# Substitutions in a minibinder against a Chitinophagaceae inorganic diphosphatase

The target was inorganic diphosphatase from Chitinophagaceae.

Target sequence: MQTIEVVIESPRATQAKFKFDPKSKLFKLSRLLPLGMVFPYDFGFIPGTVGEDGDPLDALVLSEFGSFTGAHLTCRVIGALKAVQGKEGKKGVRNDRYFCIPAGSITYSTIENIDQLGKEHHKQIEEFFINYNKVDGKIFSCLGTADAEKAIKMIKKGSR

Starting binder sequence: GKKLSAEELIKALEEIGKKAKEKKIAPKELMEIKASGVVENGFMSPERAKKMIAFAQHYKMTQENFVNMAKVDVQVADQFEKLAAQ

All structures and outcomes described here were computed predictions, unverified by experiment.

## Lys51→Gln

Lys51, in the binder's third helix, only grazed target Phe68. With glutamine there, the interaction was predicted to keep about its starting strength. Gln51 was just as peripheral, which probably explained the indifference, and the substitution was not kept.

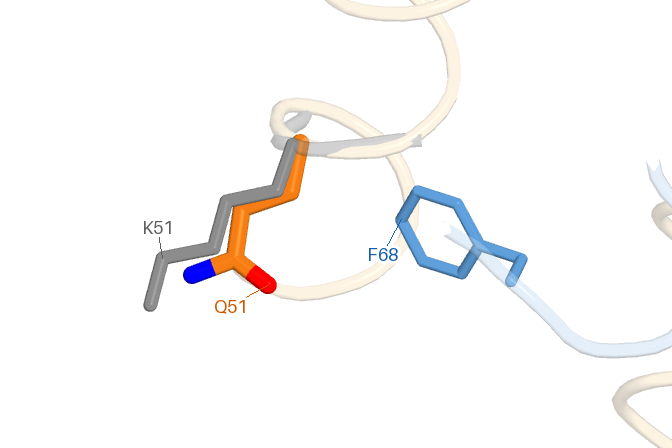
Lys51→Gln beside target Phe68, with the old side chain in gray, the new one in orange and the target in blue. Dashes in these pictures mark polar contacts in a single prediction; the discussion ignores those that don't recur across predictions.

## Gln75→Arg

Gln75, in the binder's fourth helix, brushed target Leu26. In silico, arginine left affinity essentially unaltered. Arg75 settled against Leu26, but binder Leu83 lost contact with target Leu32, so the two effects may have cancelled. Gln75 stayed.

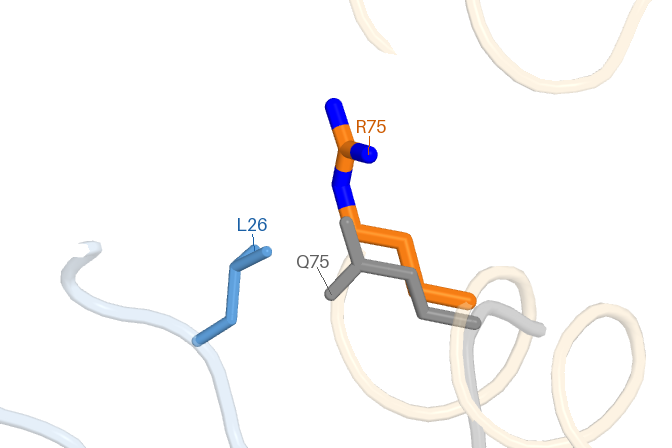
Gln75→Arg with target Leu26.

## Phe80→Leu

Binder Phe80, further along helix 4, rested on target Ala16 and Leu32. Owing to its replacement by leucine, the modelled complex strengthened. Leu80 lay against target Phe18 instead, suggesting that a smaller, branched side chain fitted this hydrophobic patch more comfortably than a rigid ring. This mutant became the best design so far.

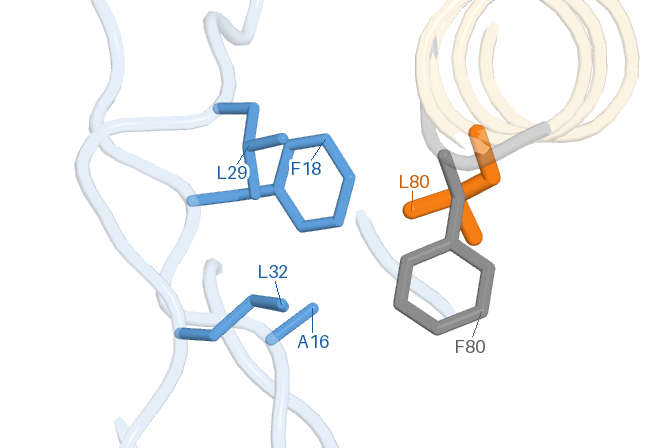
Phe80→Leu among target Ala16, Phe18, Leu29 and Leu32.

## His58→Gln and Asp73→Gln

Binder His58, in helix 3, hydrogen-bonded to target Glu64 and also leaned on Phe65 and Ile106. Binder Asp73, in helix 4, hardly reached target Phe68. The prediction classed the double mutant as affinity-neutral against the best design so far.

Gln58 traded the histidine's contacts for a hydrogen bond to the backbone of target Gly104. Gln73 met the ring of target Phe68 and hydrogen-bonded to the backbone of target Thr69. A gain at one position could have masked a loss at the other, but this mutant alone could not show that. The pair was set aside.

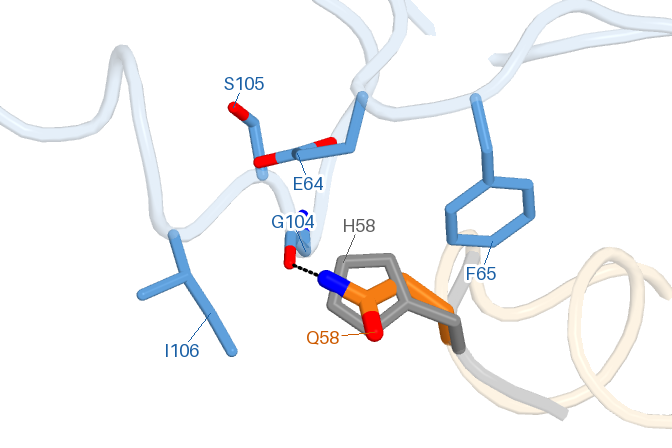
His58→Gln with target Glu64, Phe65, Gly104 and Ile106.

## Arg48→Glu

Binder Arg48, in helix 3, lay against target Phe68. What glutamate did to predicted binding was reduce it. Glu48 only skimmed the ring, plausibly because a shorter, negatively charged side chain is a poorer partner for an aromatic surface than a long, cationic one. Arg48 was retained.

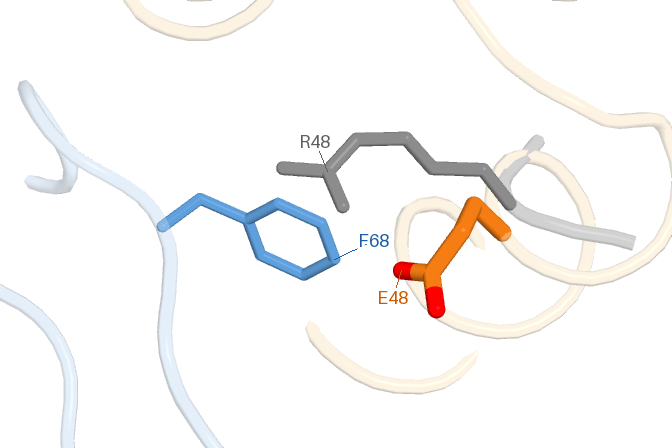
Arg48→Glu next to target Phe68.

## Gln79→Asn

Binder Gln79, in helix 4, hydrogen-bonded to the target backbone at Phe27 and Leu29. The computed outcome of switching to asparagine was a less stable complex. Asn79 made no lasting contact with the target. It carried the same amide on a side chain one methylene shorter, so the likely problem was reach, and glutamine stayed.

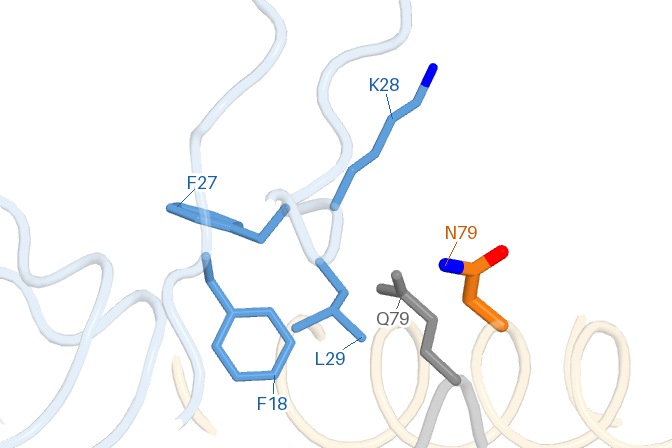
Gln79→Asn with target Phe18, Phe27, Lys28 and Leu29.

## His58→Lys

This mutant put lysine in place of binder His58, which touched target Glu64, Phe65 and Ile106. The modelled interaction roughly matched the strength of the best design so far. Lys58 formed a salt bridge with Glu64 and still met Phe65, but gave up Ile106. The charge pair apparently made up for what was lost and no more, so histidine remained.

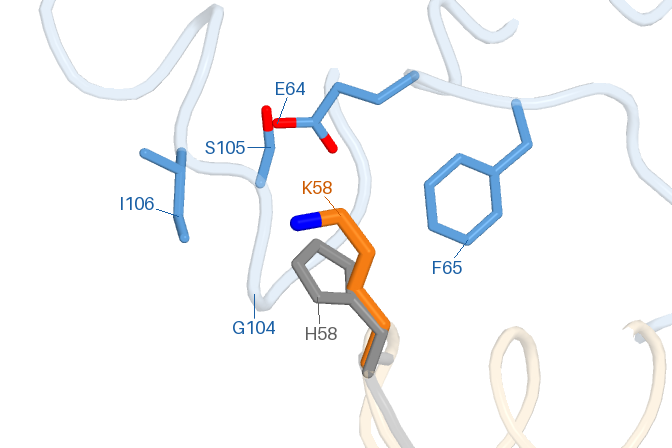
His58→Lys with target Glu64, Phe65, Gly104 and Ile106.

## Met31→Tyr

Binder Met31, in helix 2, had no consistent contact with the target. In silico, tyrosine made no appreciable difference to affinity. Tyr31 was also off the interface, the likely reason for the flat result, although binder Gln79 picked up a contact with target Lys28. The substitution was dropped.

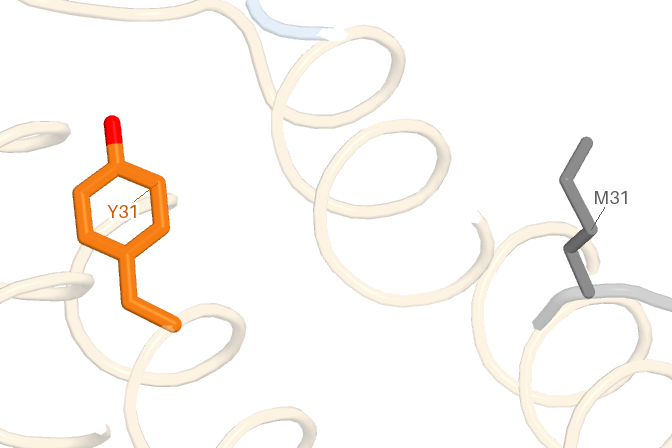
Met31→Tyr, with the old binder laid onto the new pose and no target residue near enough to draw.

## Phe55→Leu

Binder Phe55, in helix 3, spread across target Gly66, Ser67, Phe68, Ala71 and Leu73. With leucine in its place, the predicted complex weakened. Leu55 held only Ser67 and Phe68, while binder Tyr59 lost target Leu73 and gained target Gly104. The broad ring seemed necessary to span the target's loop and adjoining strand, and Phe55 was kept.

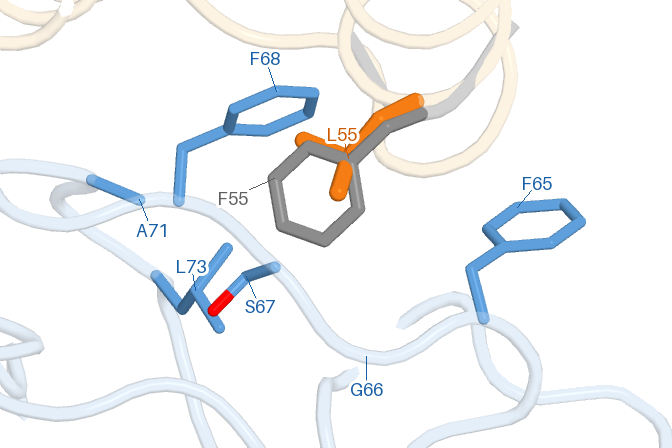
Phe55→Leu against target Gly66, Ser67, Phe68, Ala71 and Leu73.

## Asn65→Thr and Val72→Ile

In binder helix 4, Asn65 touched target His72, and Val72 sat on target Phe27, Thr69 and Gly70. This double mutant was classed as affinity-reducing in the prediction and was discarded.

Ile72 kept the valine's partners, whereas Thr65 came away from the target and binder Tyr59 lost target Ser63. Losing target His72 was a plausible cause, but crowding by the larger isoleucine could not be excluded.

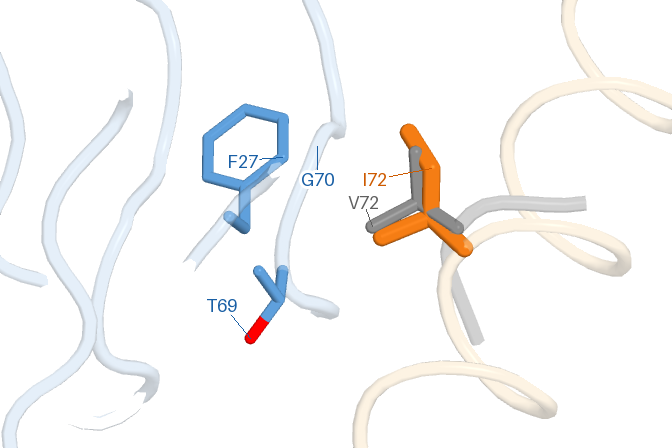
Val72→Ile with target Phe27, Thr69 and Gly70.

## Met61→Asn and Gln79→Tyr

Met61, in a binder loop, lightly touched target Ala71 and His72, while binder Gln79 hydrogen-bonded to the backbone of target Phe27 and Leu29. What the two substitutions did to predicted binding was reduce it sharply, and neither was kept.

The binder could no longer be placed reliably, so there were no new contacts to interpret. Losing the glutamine's hydrogen bonds would fit the Gln79→Asn result, though the loop substitution may also have contributed.

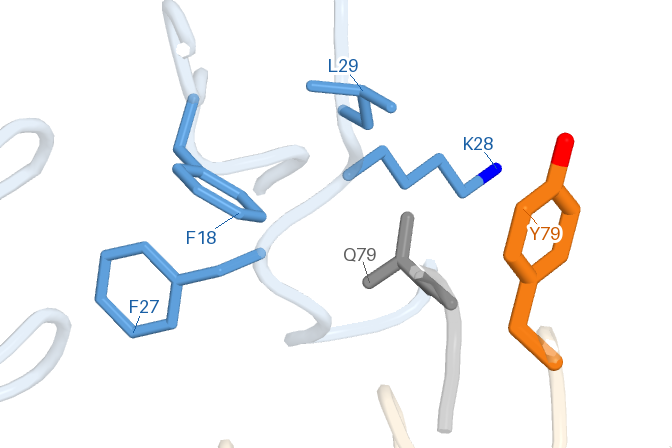
Gln79→Tyr with target Phe18, Phe27, Lys28 and Leu29.

## Asp73→Gln

Binder Asp73, at the fringe of target Phe68, was now replaced with His58 left in place. The predicted outcome was a more stable complex, and the mutant became the best design so far.

Gln73 again lay on target Phe68 and hydrogen-bonded to the backbone of target Thr69, while binder Gln75 closed onto target Leu26. Glutamine is longer than aspartate, neutral and able to donate hydrogen bonds, which probably suited exposed backbone beside an aromatic ring. By inference, His58→Gln had cancelled this benefit in the earlier pair.

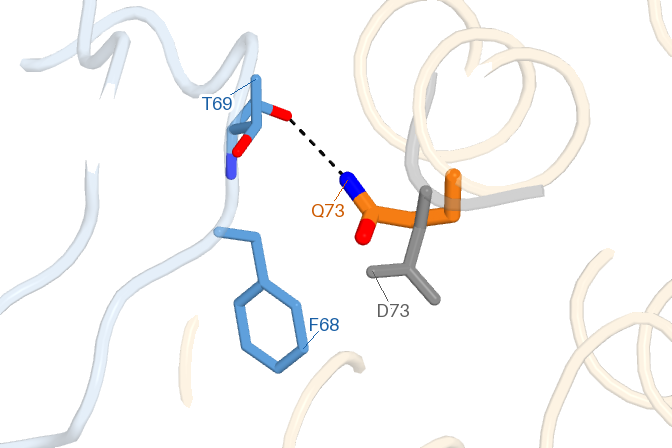
Asp73→Gln with target Phe68 and Thr69.

## Met52→Arg and Met69→Tyr

Binder Met52 in helix 3 and Met69 in helix 4 both pressed on target Phe68, and Met69 also reached target Ala71. The mutant's computed interaction lost a great deal of strength against the best design so far.

No trustworthy bound arrangement emerged. A charge and a bulky ring may have been hard to accommodate where two flexible, nonpolar side chains had fitted, but their effects could not be separated. Both methionines stayed.

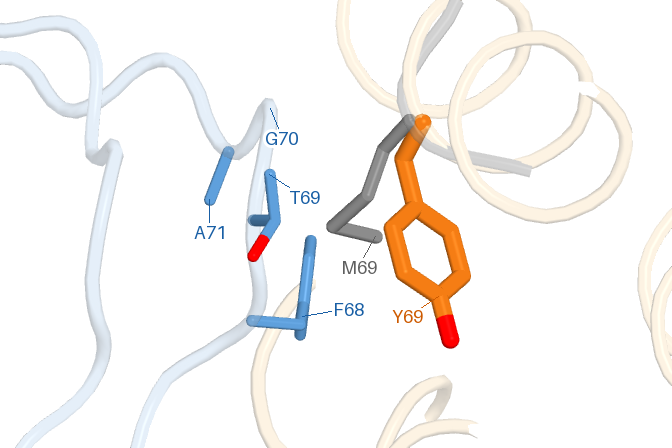
Met69→Tyr with target Phe68, Thr69, Gly70 and Ala71.

## Lys34→Tyr and Gly37→Ser

Neither Lys34 nor Gly37, both in binder helix 2, made persistent contact with the target. In silico, the pair of substitutions raised affinity, and both were carried forward.

Tyr34 and Ser37 did not engage the target either, although binder Leu83 gained contacts with target Leu29 and Leu32. Direct contacts at the substituted positions therefore did not explain the gain. An indirect effect on how the helices sat together was possible, and neither substitution could be credited alone.

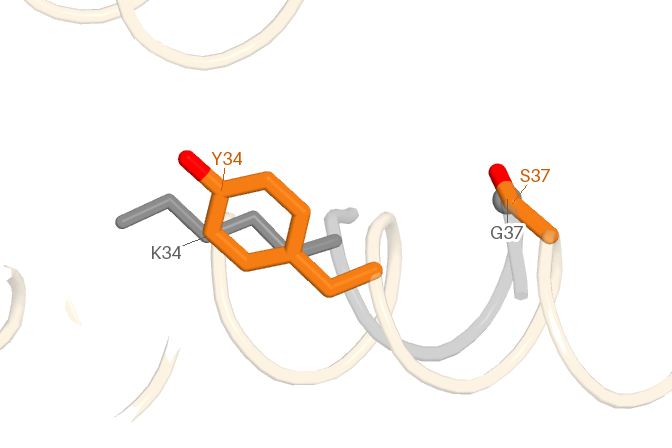
Lys34→Tyr and Gly37→Ser, with no target residue near enough to draw.

## Met69→Ser

In the best design so far, binder Met69 covered target Phe68, Gly70 and Ala71. Owing to its replacement by serine, the modelled complex weakened greatly.

Ser69 still touched Phe68 and hydrogen-bonded to the Gly70 backbone, but no longer reached Ala71. Binder Arg48 also lost target Phe68, and binder Leu83 lost target Leu32. The new hydrogen bond was probably poor compensation for methionine's nonpolar bulk, and the substitution was rejected.

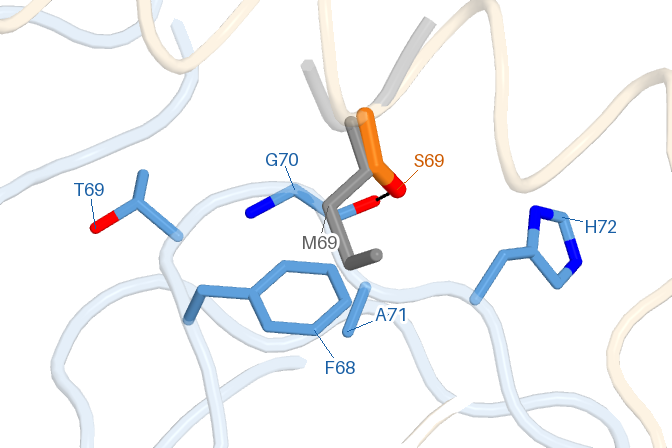
Met69→Ser with target Phe68, Thr69, Gly70, Ala71 and His72.

## The resulting design and what the predictions favored

The best design overall carried Lys34→Tyr, Gly37→Ser, Asp73→Gln and Phe80→Leu. It was predicted to bind far better than the starting design, with a confidently modelled interface.

Final binder sequence: GKKLSAEELIKALEEIGKKAKEKKIAPKELMEIYASSVVENGFMSPERAKKMIAFAQHYKMTQENFVNMAKVQVQVADQLEKLAAQ

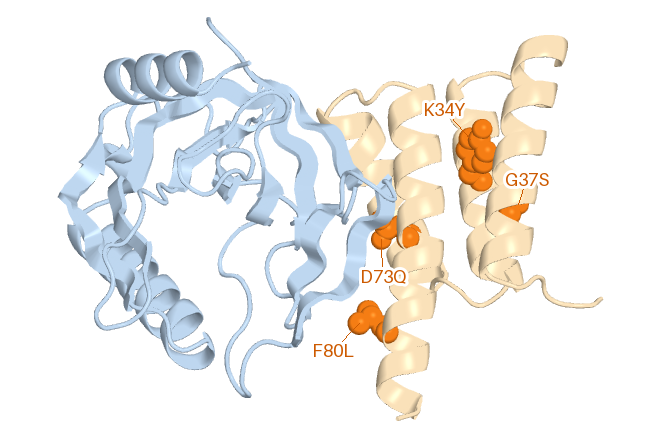
The whole final complex, with the target in pale blue, the binder in pale orange and the side chains that differ from the start as orange spheres.

The predictions favored a binder whose third and fourth helices enclosed target Phe68 and its neighbors. On the binder, that meant a long cationic side chain at 48, an aromatic ring at 55 and flexible nonpolar bulk at 69, probably also at 52. Binder Val72, Val76, Leu80 and Leu83 extended the hydrophobic contact toward target Phe18, Phe27, Leu29 and Leu32, with leucine preferred over phenylalanine at 80.

The favored polar contacts came from glutamines at binder positions 73 and 79, long enough to reach the target backbone. Target Glu64 was served about equally by histidine or lysine at binder position 58, alongside binder Tyr59, which was never varied. Away from the interface, binder Tyr34 and Ser37 were favored as a pair.

The predictions argued against glutamate at binder position 48, smaller side chains at 55, 69 or 79, and probably glutamine at 58. They also disfavored Asn65→Thr with Val72→Ile and, much more strongly, Met61→Asn with Gln79→Tyr and Met52→Arg with Met69→Tyr.